Mutations at the interface of a minibinder and FabG

The target is the putative 3-oxoacyl-[acyl-carrier-protein] reductase FabG from Streptomyces.

Target sequence: MTYVAARDVLHANLLSAFLVMKHLMPLAPEPGASIVCVSSRLGMVGMPDQTLYSAAKGGLIALARGAAMEWASRNIRVNVVAPGLTATPIIEASFQRRPDPAAYRRVREDSVPLRRLAAPEEVADAVLFLACPESSDVTGAVLPVDGGYTAF

Starting sequence of the 92-residue minibinder: SMLEALARRVMREVRELGAAALESERMVEFKVHLLRSVKDDPDIDDEDKGMFLSIAEAVVRKLQRRLAAASGGARERVRELVNRFILVPIPN

Computed backbone of the complex, before any changes:
């Protein structure tokens, strides 16, 4: 990977997230706000060929924790959802390009302790929990939604 | 400089649509517009677009269903949730 490509990955995933949060803070309503960042299981554990992606997603977790401390006095919470394998249209399409899509899907599902991909709706439920008052004392947290992948 | 240009673009879109966030329905529309902006951005990796868009669309659908099912105080609580919640987009 070239220096320019590596810089662009870090800009897109890490520095841009910081700038967005920094500029959104003055717009936060009283009595406060909930910010949820979407990282990845690969921000928590490594995988071959994903070095800079993992660095960017891991950096996002660290950034979110720093932002949580910085803005706690304004009652602004900052938390992270770290999805694992999720049944998005792009992932579903990638299965259909395989010679035996059903067999490949089983292999990918077997790599996850719960033996299935998360539905986007399941990840969205985690996001909404962190957005809602039920999580009012939760800040700086990282919530994996990965079927137990990062618990091994 | 390029970081400032990206931040200004995001802030302009947030600012232009944030003024329309006077009601829950307008905030949902604002988040849908932001999703479309991410979807159409040629500099955002397709895999990151797919994950973020799928999650964000599911969140918007769940909020729309909560708003449609709610009345009185429950509807106001949904509006407050929408107004206080920020899902950080993942541009490339």
């Amino acid at each position: 990977m070239t220096y320019v490509a590596a810089r662009d990955v870090l800009h897109a995933n890490l520095l841009s997230a910081f700038l967005v949060m920094k500029h959104l803070m003055p717009l936060a309503p009283e009595p406060g706000a909930s910010i949820v960042c979407v990282s990845s299981r690969l921000g928590m554990v490594g995988m071959p060929d994903q070095t800079l992606y993992s660095a960017a997603k891991g950096g996002l977790i660290a950034l979110a924790r720093g932002a949580a401390m910085e803005w706690a006095s304004r009652n602004i919470r900052v938390n992270v959802v770290a999805p694992g394998l999720t049944a998005t249209p792009i992932i579903e399409a990638s299965f259909q390009r395989r010679p035996d899509p059903a067999a490949y899907r089983r292999v990918r599902e077997d790599s996850v302790p719960l033996r299935r991909l998360a539905a986007p709706e399941e990840v969205a439920d985690a996001v909404l929990f962190l957005a809602c008052p039920e999580s009012s004392d939760v800040t700086g947290a990282v919530l994996p939604v990965d079927g137990g992948y990062t618990a091994f | 400089s390029m970081l400032e240009a990206l931040a200004r673009r995001v802030m302009r879109e947030v600012r232009e649509l944030g003024a329309a966030a006077l009601e829950s329905e307008r905030m949902v529309e604002f988040k849908v517009h932001l999703l479309r902006s991410v979807k159409d951005d040629p500099d955002i990796d397709d895999e990151d677009k797919g994950m973020f868009l799928s999650i964000a669309e599911a969140v918007v659908r769940k909020l729309q269903r909560r708003l449609a099912a709610a009345s009185g105080g429950a509807r106001e609580r949904v509006r407050e949730l929408v107004n206080r919640f920020i899902l950080v987009p993942i541009p490339n």

Every structure and effect described here is computed by modelling the interface, and none is measured.

The first round introduces I55Y and R61H, both in the binder's third helix. I55 rests against target V123, and R61 forms a salt bridge with target E121. Predicted affinity after these mutations is reduced, and the starting sequence remains the best design so far. The mutant cannot be placed on the target with confidence. Tyrosine may be too bulky for the site, and histidine, shorter than arginine and mostly uncharged, may fail to keep the salt bridge, but either change could be responsible.

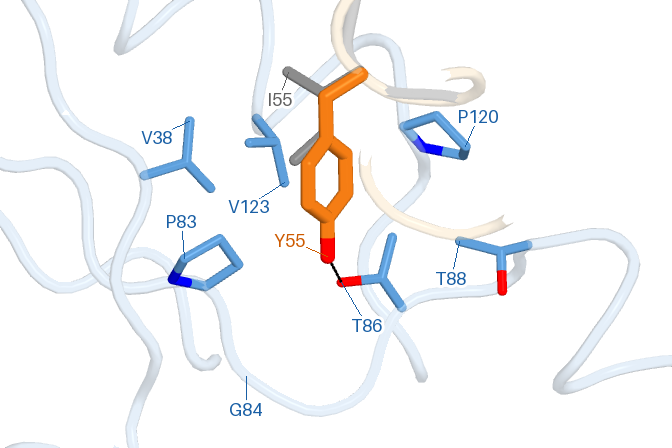
I55Y is shown near target P83, P120 and V123, with the old side chain gray, the new one orange and target residues blue. Only one of the repeated predictions is pictured each time, with dashes for its possible hydrogen bonds; the text goes by what most predictions agree on, which may be fewer bonds.

Round two makes V14A in the first helix, where the valine has no lasting contact with the target. With V14A, the binder is predicted to grip about the same, and the mutation is not kept. Alanine makes no steady contact either, so trimming this side chain probably removes little. Elsewhere, binder D48 loses its hydrogen bond to target Y53 without evident cost.

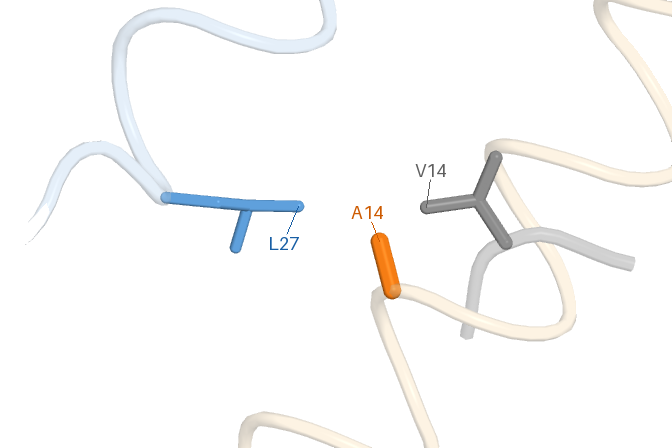
V14A is shown with target L27, the old binder being laid onto the new pose.

Round three brings M11E to the same helix, replacing a methionine that lies against target H23 and L27. As far as predicted binding goes, M11E is neutral and is left behind. The glutamate hydrogen-bonds to H23, so a polar contact may be compensating for lost nonpolar packing. Binder P91 also meets target A12, while the bond from D48 to Y53 again disappears.

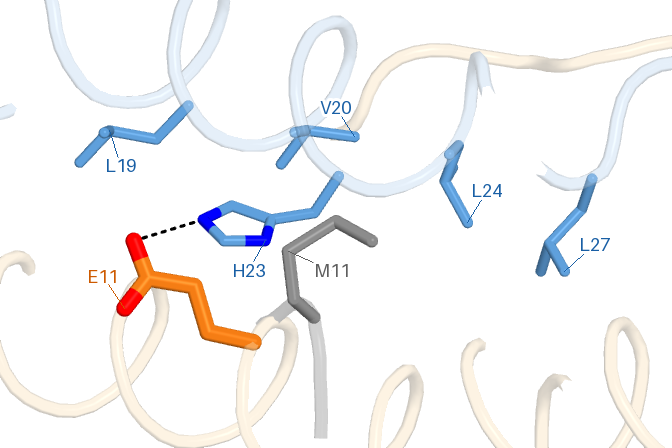
M11E is shown among target L19, V20, H23, L24 and L27.

Round four pairs A7L with I86Y. In the first helix, A7 only grazes target L19 and H23. I86, on the binder's strand, packs against target L24 and I35 and makes backbone hydrogen bonds with S34 and V36. Modelled affinity is unchanged, and neither mutation is adopted. L7 reaches target V20, and Y86 adds A33 to the contacts isoleucine had. The strand pairing survives, presumably because it depends on the backbone and there is room for the ring.

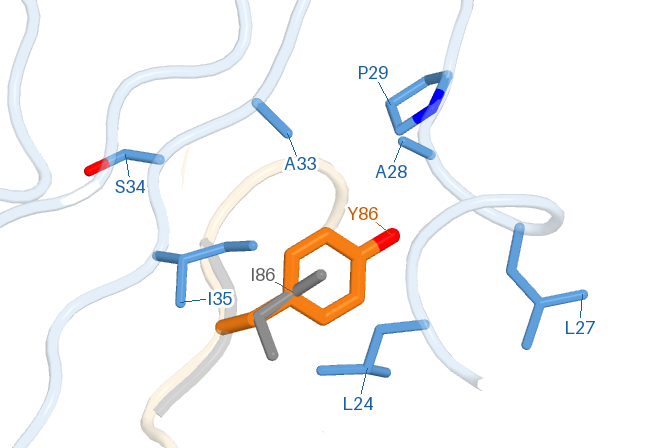
I86Y is shown beside target L24, A33, S34 and I35.

Round five combines R66L and F85W. R66, in the third helix, brushes target L128 and C132, while F85 extends from the strand onto target V36, V127 and A131. With this pair, the binder is expected to grip the target less well, and both are dropped. No reliable pose emerges. Tryptophan may overfill the nonpolar space between the target's strand and helix, although the loss of the arginine could also matter.

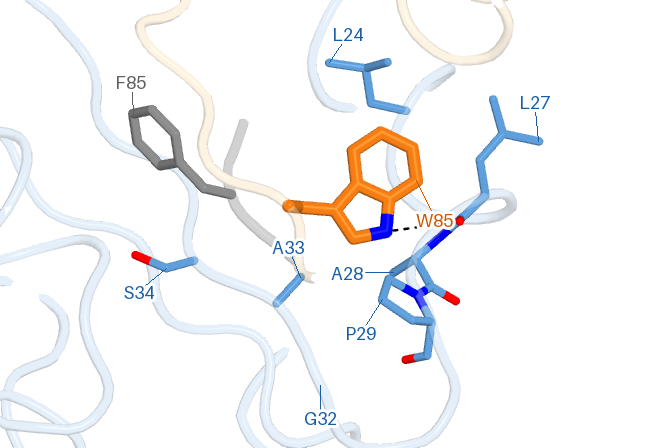
F85W is shown with target L24, P29, A33 and S34.

Round six makes S54A and V59T in the third helix. S54 touches target P120, and V59 sits against A124, V127 and L128. For predicted binding, the pair is detrimental, so the starting design stands. The modelled complex is too uncertain to yield contacts. Threonine resembles valine in shape but would bring a hydroxyl into a hydrophobic patch, a plausible penalty that cannot be separated from the effect of S54A.

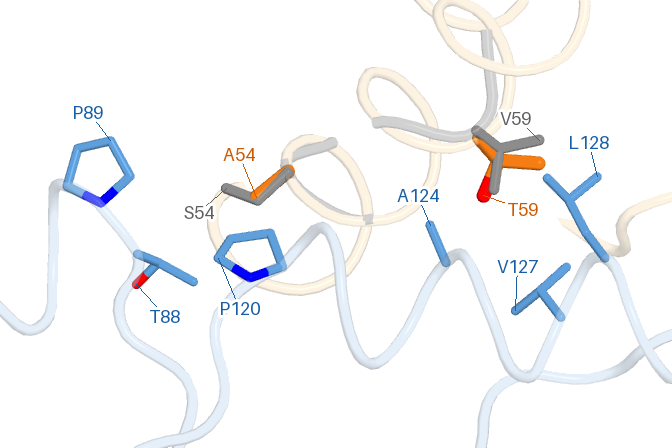
V59T and S54A are shown with target P120, A124, V127 and L128.

Round seven introduces M51I and I90V. M51, in the third helix, contacts target P83 and T86, and I90, in the binder's tail, contacts target V38. Computed affinity improves, and this double mutant becomes the best design so far. I51 keeps the methionine's partners and adds T88, whereas V90 only skims V38, K57 and nearby residues. Binder P91 gains target A12, and binder R84 loses a hydrogen bond to the backbone of G32. The stiffer, branched isoleucine may fit better at position 51, though neither mutation is tested alone here.

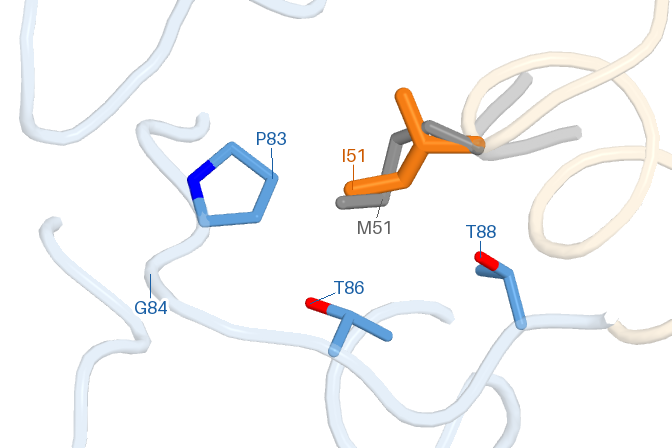
M51I is shown against target P83, G84, T86 and T88.

Round eight makes L22G in the loop between the binder's first two helices, where leucine only just reaches target L27. With L22G, the binder is predicted to grip far better, and the mutation joins M51I and I90V in the best design so far. Glycine has no steady target contact, so the effect seems indirect. Binder M2 now packs against target P89 and I90, and binder L3 against that same I90, while M11 leaves target H23 and I51 leaves P83 and T86. Glycine permits backbone angles that leucine disfavors, and it may let the first helix settle on a different part of the target.

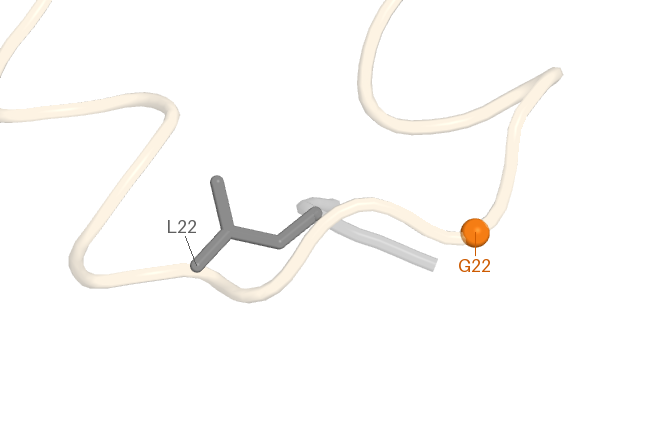
L22G is shown with the old binder laid onto the new pose and no target residue near enough to draw.

Round nine places P89L in the binder's tail, where proline lightly touches target A17. In terms of predicted binding, P89L is neutral and is not retained. Leucine makes only glancing contact with A17, V38 and K57, so its extra bulk apparently finds no pocket. Binder R84 regains its bond to target G32, while V90 loses its packing against K57.

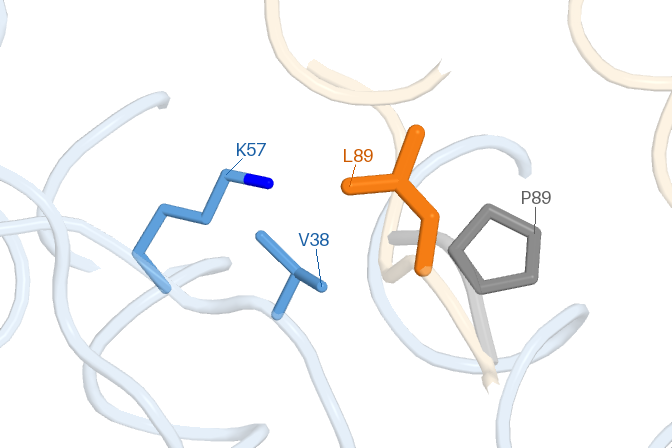
P89L is shown near target V38 and K57.

Round ten combines K62Q and V88P. K62, in the third helix, lies along target E121, A124 and L128 and forms a salt bridge with D125. V88, on the strand, contacts target V20 and C37 and makes backbone hydrogen bonds with V36 and V38. Predicted affinity falls, and the pair is discarded. Q62 retains only L128, and P88 touches I35 with the backbone bonds gone. Either loss could explain the result, since glutamine has no charge to offer D125 and proline has no amide hydrogen for strand pairing.

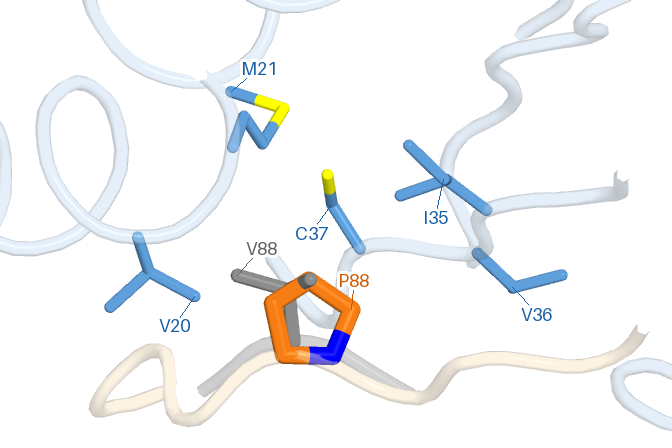
V88P is shown beside target V20, M21, I35, V36 and C37.

Round eleven introduces F30L and P91N. F30, in the second helix, covers target H23, L24 and L27, and P91, in the tail, makes a backbone hydrogen bond to target N13. The modelled grip on the target is about the same, and the best design so far is unaltered. L30 contacts only L24, and N91 sits loosely near N13, Y53 and K57. Leucine may preserve enough hydrophobic cover, and new contacts from binder A58 to target P120 and from V88 to I35 may offset the losses.

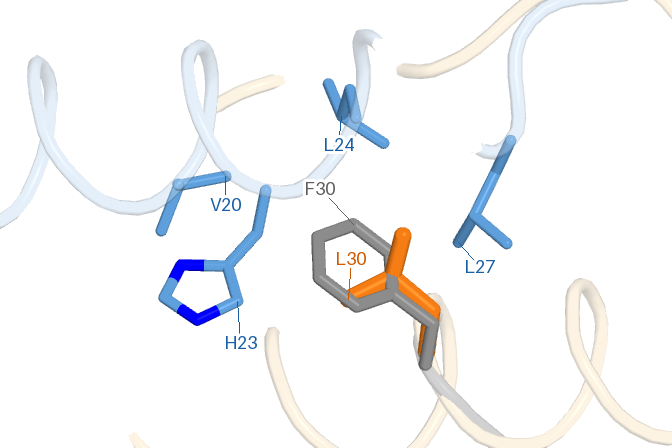
F30L is shown with target V20, H23, L24 and L27.

Round twelve changes the same phenylalanine with F30D and adds A58T, at a third-helix position touching target E121. As far as predicted binding goes, this pair is strongly detrimental, and it is rejected. D30 touches only L27, while T58 contacts E121 and A124. Binder R26 and M27 lose their contacts with target L27 and L24, respectively, and L3 parts from target I90. Since the design with leucine at position 30 held up, a charge against this largely nonpolar surface is a likely cause, though crowding by threonine may contribute.

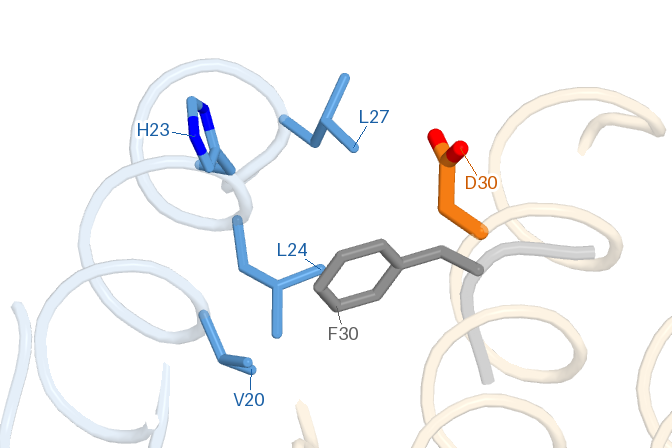
F30D is shown facing target V20, H23, L24 and L27.

Round thirteen pairs E47V with F85L. E47, in the third helix, packs against target I91, and F85 still contacts V36, V127 and A131. Expected affinity is unchanged, and neither mutation is carried forward. V47 keeps I91, suggesting that this contact needs no charge. L85 holds V127 and A131 but gives up V36. Taken with round five, this hints that position 85 accepts a smaller hydrophobic residue more readily than a larger one, although both tests involve a second mutation.

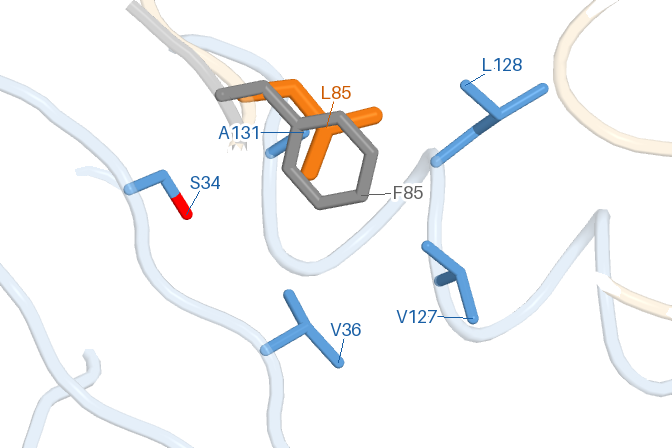
F85L is shown among target V36, V127, L128 and A131.

Round fourteen makes I55M and L81F. I55 contacts target V123, and L81, in the fourth helix, contacts target A131 and C132. With these mutations, the binder is predicted to grip worse, and they are set aside. M55 spreads across V38, V123, A124 and V127, while F81 keeps only C132. The added contacts evidently do not ensure a better fit. Methionine's flexibility or an awkwardly seated ring could be the cost, but the contacts do not settle which.

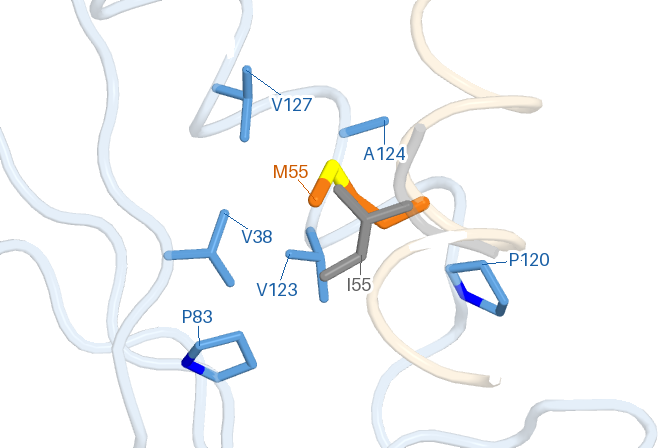
I55M is shown with target V38, V123, A124 and V127.

Round fifteen makes V90I, restoring the original tail residue. V90 now packs against target V38, K57 and L60 and makes a backbone hydrogen bond to K57. For modelled binding, V90I is neutral, and valine stays. Isoleucine retains packing on K57 and L60 but loses V38 and the hydrogen bond. Either branched residue seems to serve, which points tentatively to M51I as the source of the gain in round seven, although L22G has since altered the interface.

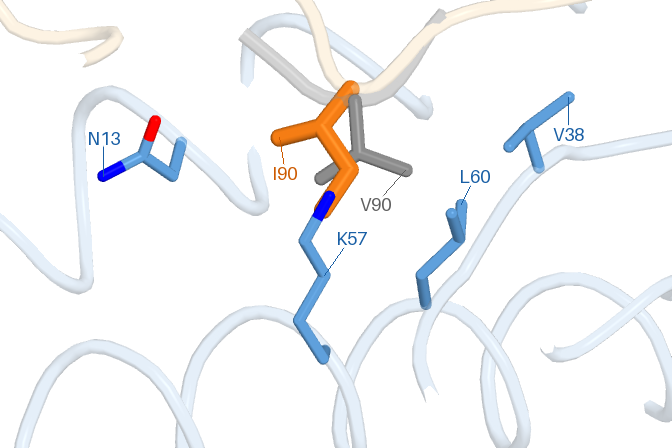
V90I is shown with target N13, V38, K57 and L60.

The best design overall carries L22G, M51I and I90V. It is predicted to bind far better than the starting design, and its interface is modelled with confidence.

Final sequence: SMLEALARRVMREVRELGAAAGESERMVEFKVHLLRSVKDDPDIDDEDKGIFLSIAEAVVRKLQRRLAAASGGARERVRELVNRFILVPVPN

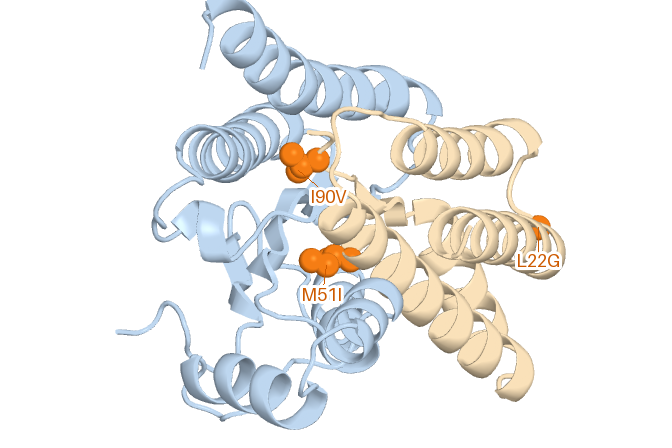
The final complex is shown with the target pale blue, the binder pale orange and the side chains that differ from the start as orange spheres.

The predictions favor a binder whose strand, through residues 84, 86 and 88, pairs with the backbone of target S34, V36 and V38. Beside it, moderately sized hydrophobic residues at binder positions 55, 59, 81 and 85 cover the target helix from V123 to C132, with K62 meeting D125. Position 30 appears to need a nonpolar side chain for the patch around target L24. The clearest predicted gain comes from glycine at loop position 22, with the binder's first residues lying against target P89 and I90. Isoleucine is preferred at 51, and either valine or isoleucine suits 90.

The changes to avoid are inferred from paired mutations and are therefore less certain. They include a charge at 30, a polar group at 59, proline at 88, larger side chains at 55, 81 or 85, and removal of the positive charges at 61 and 62, near target E121 and D125.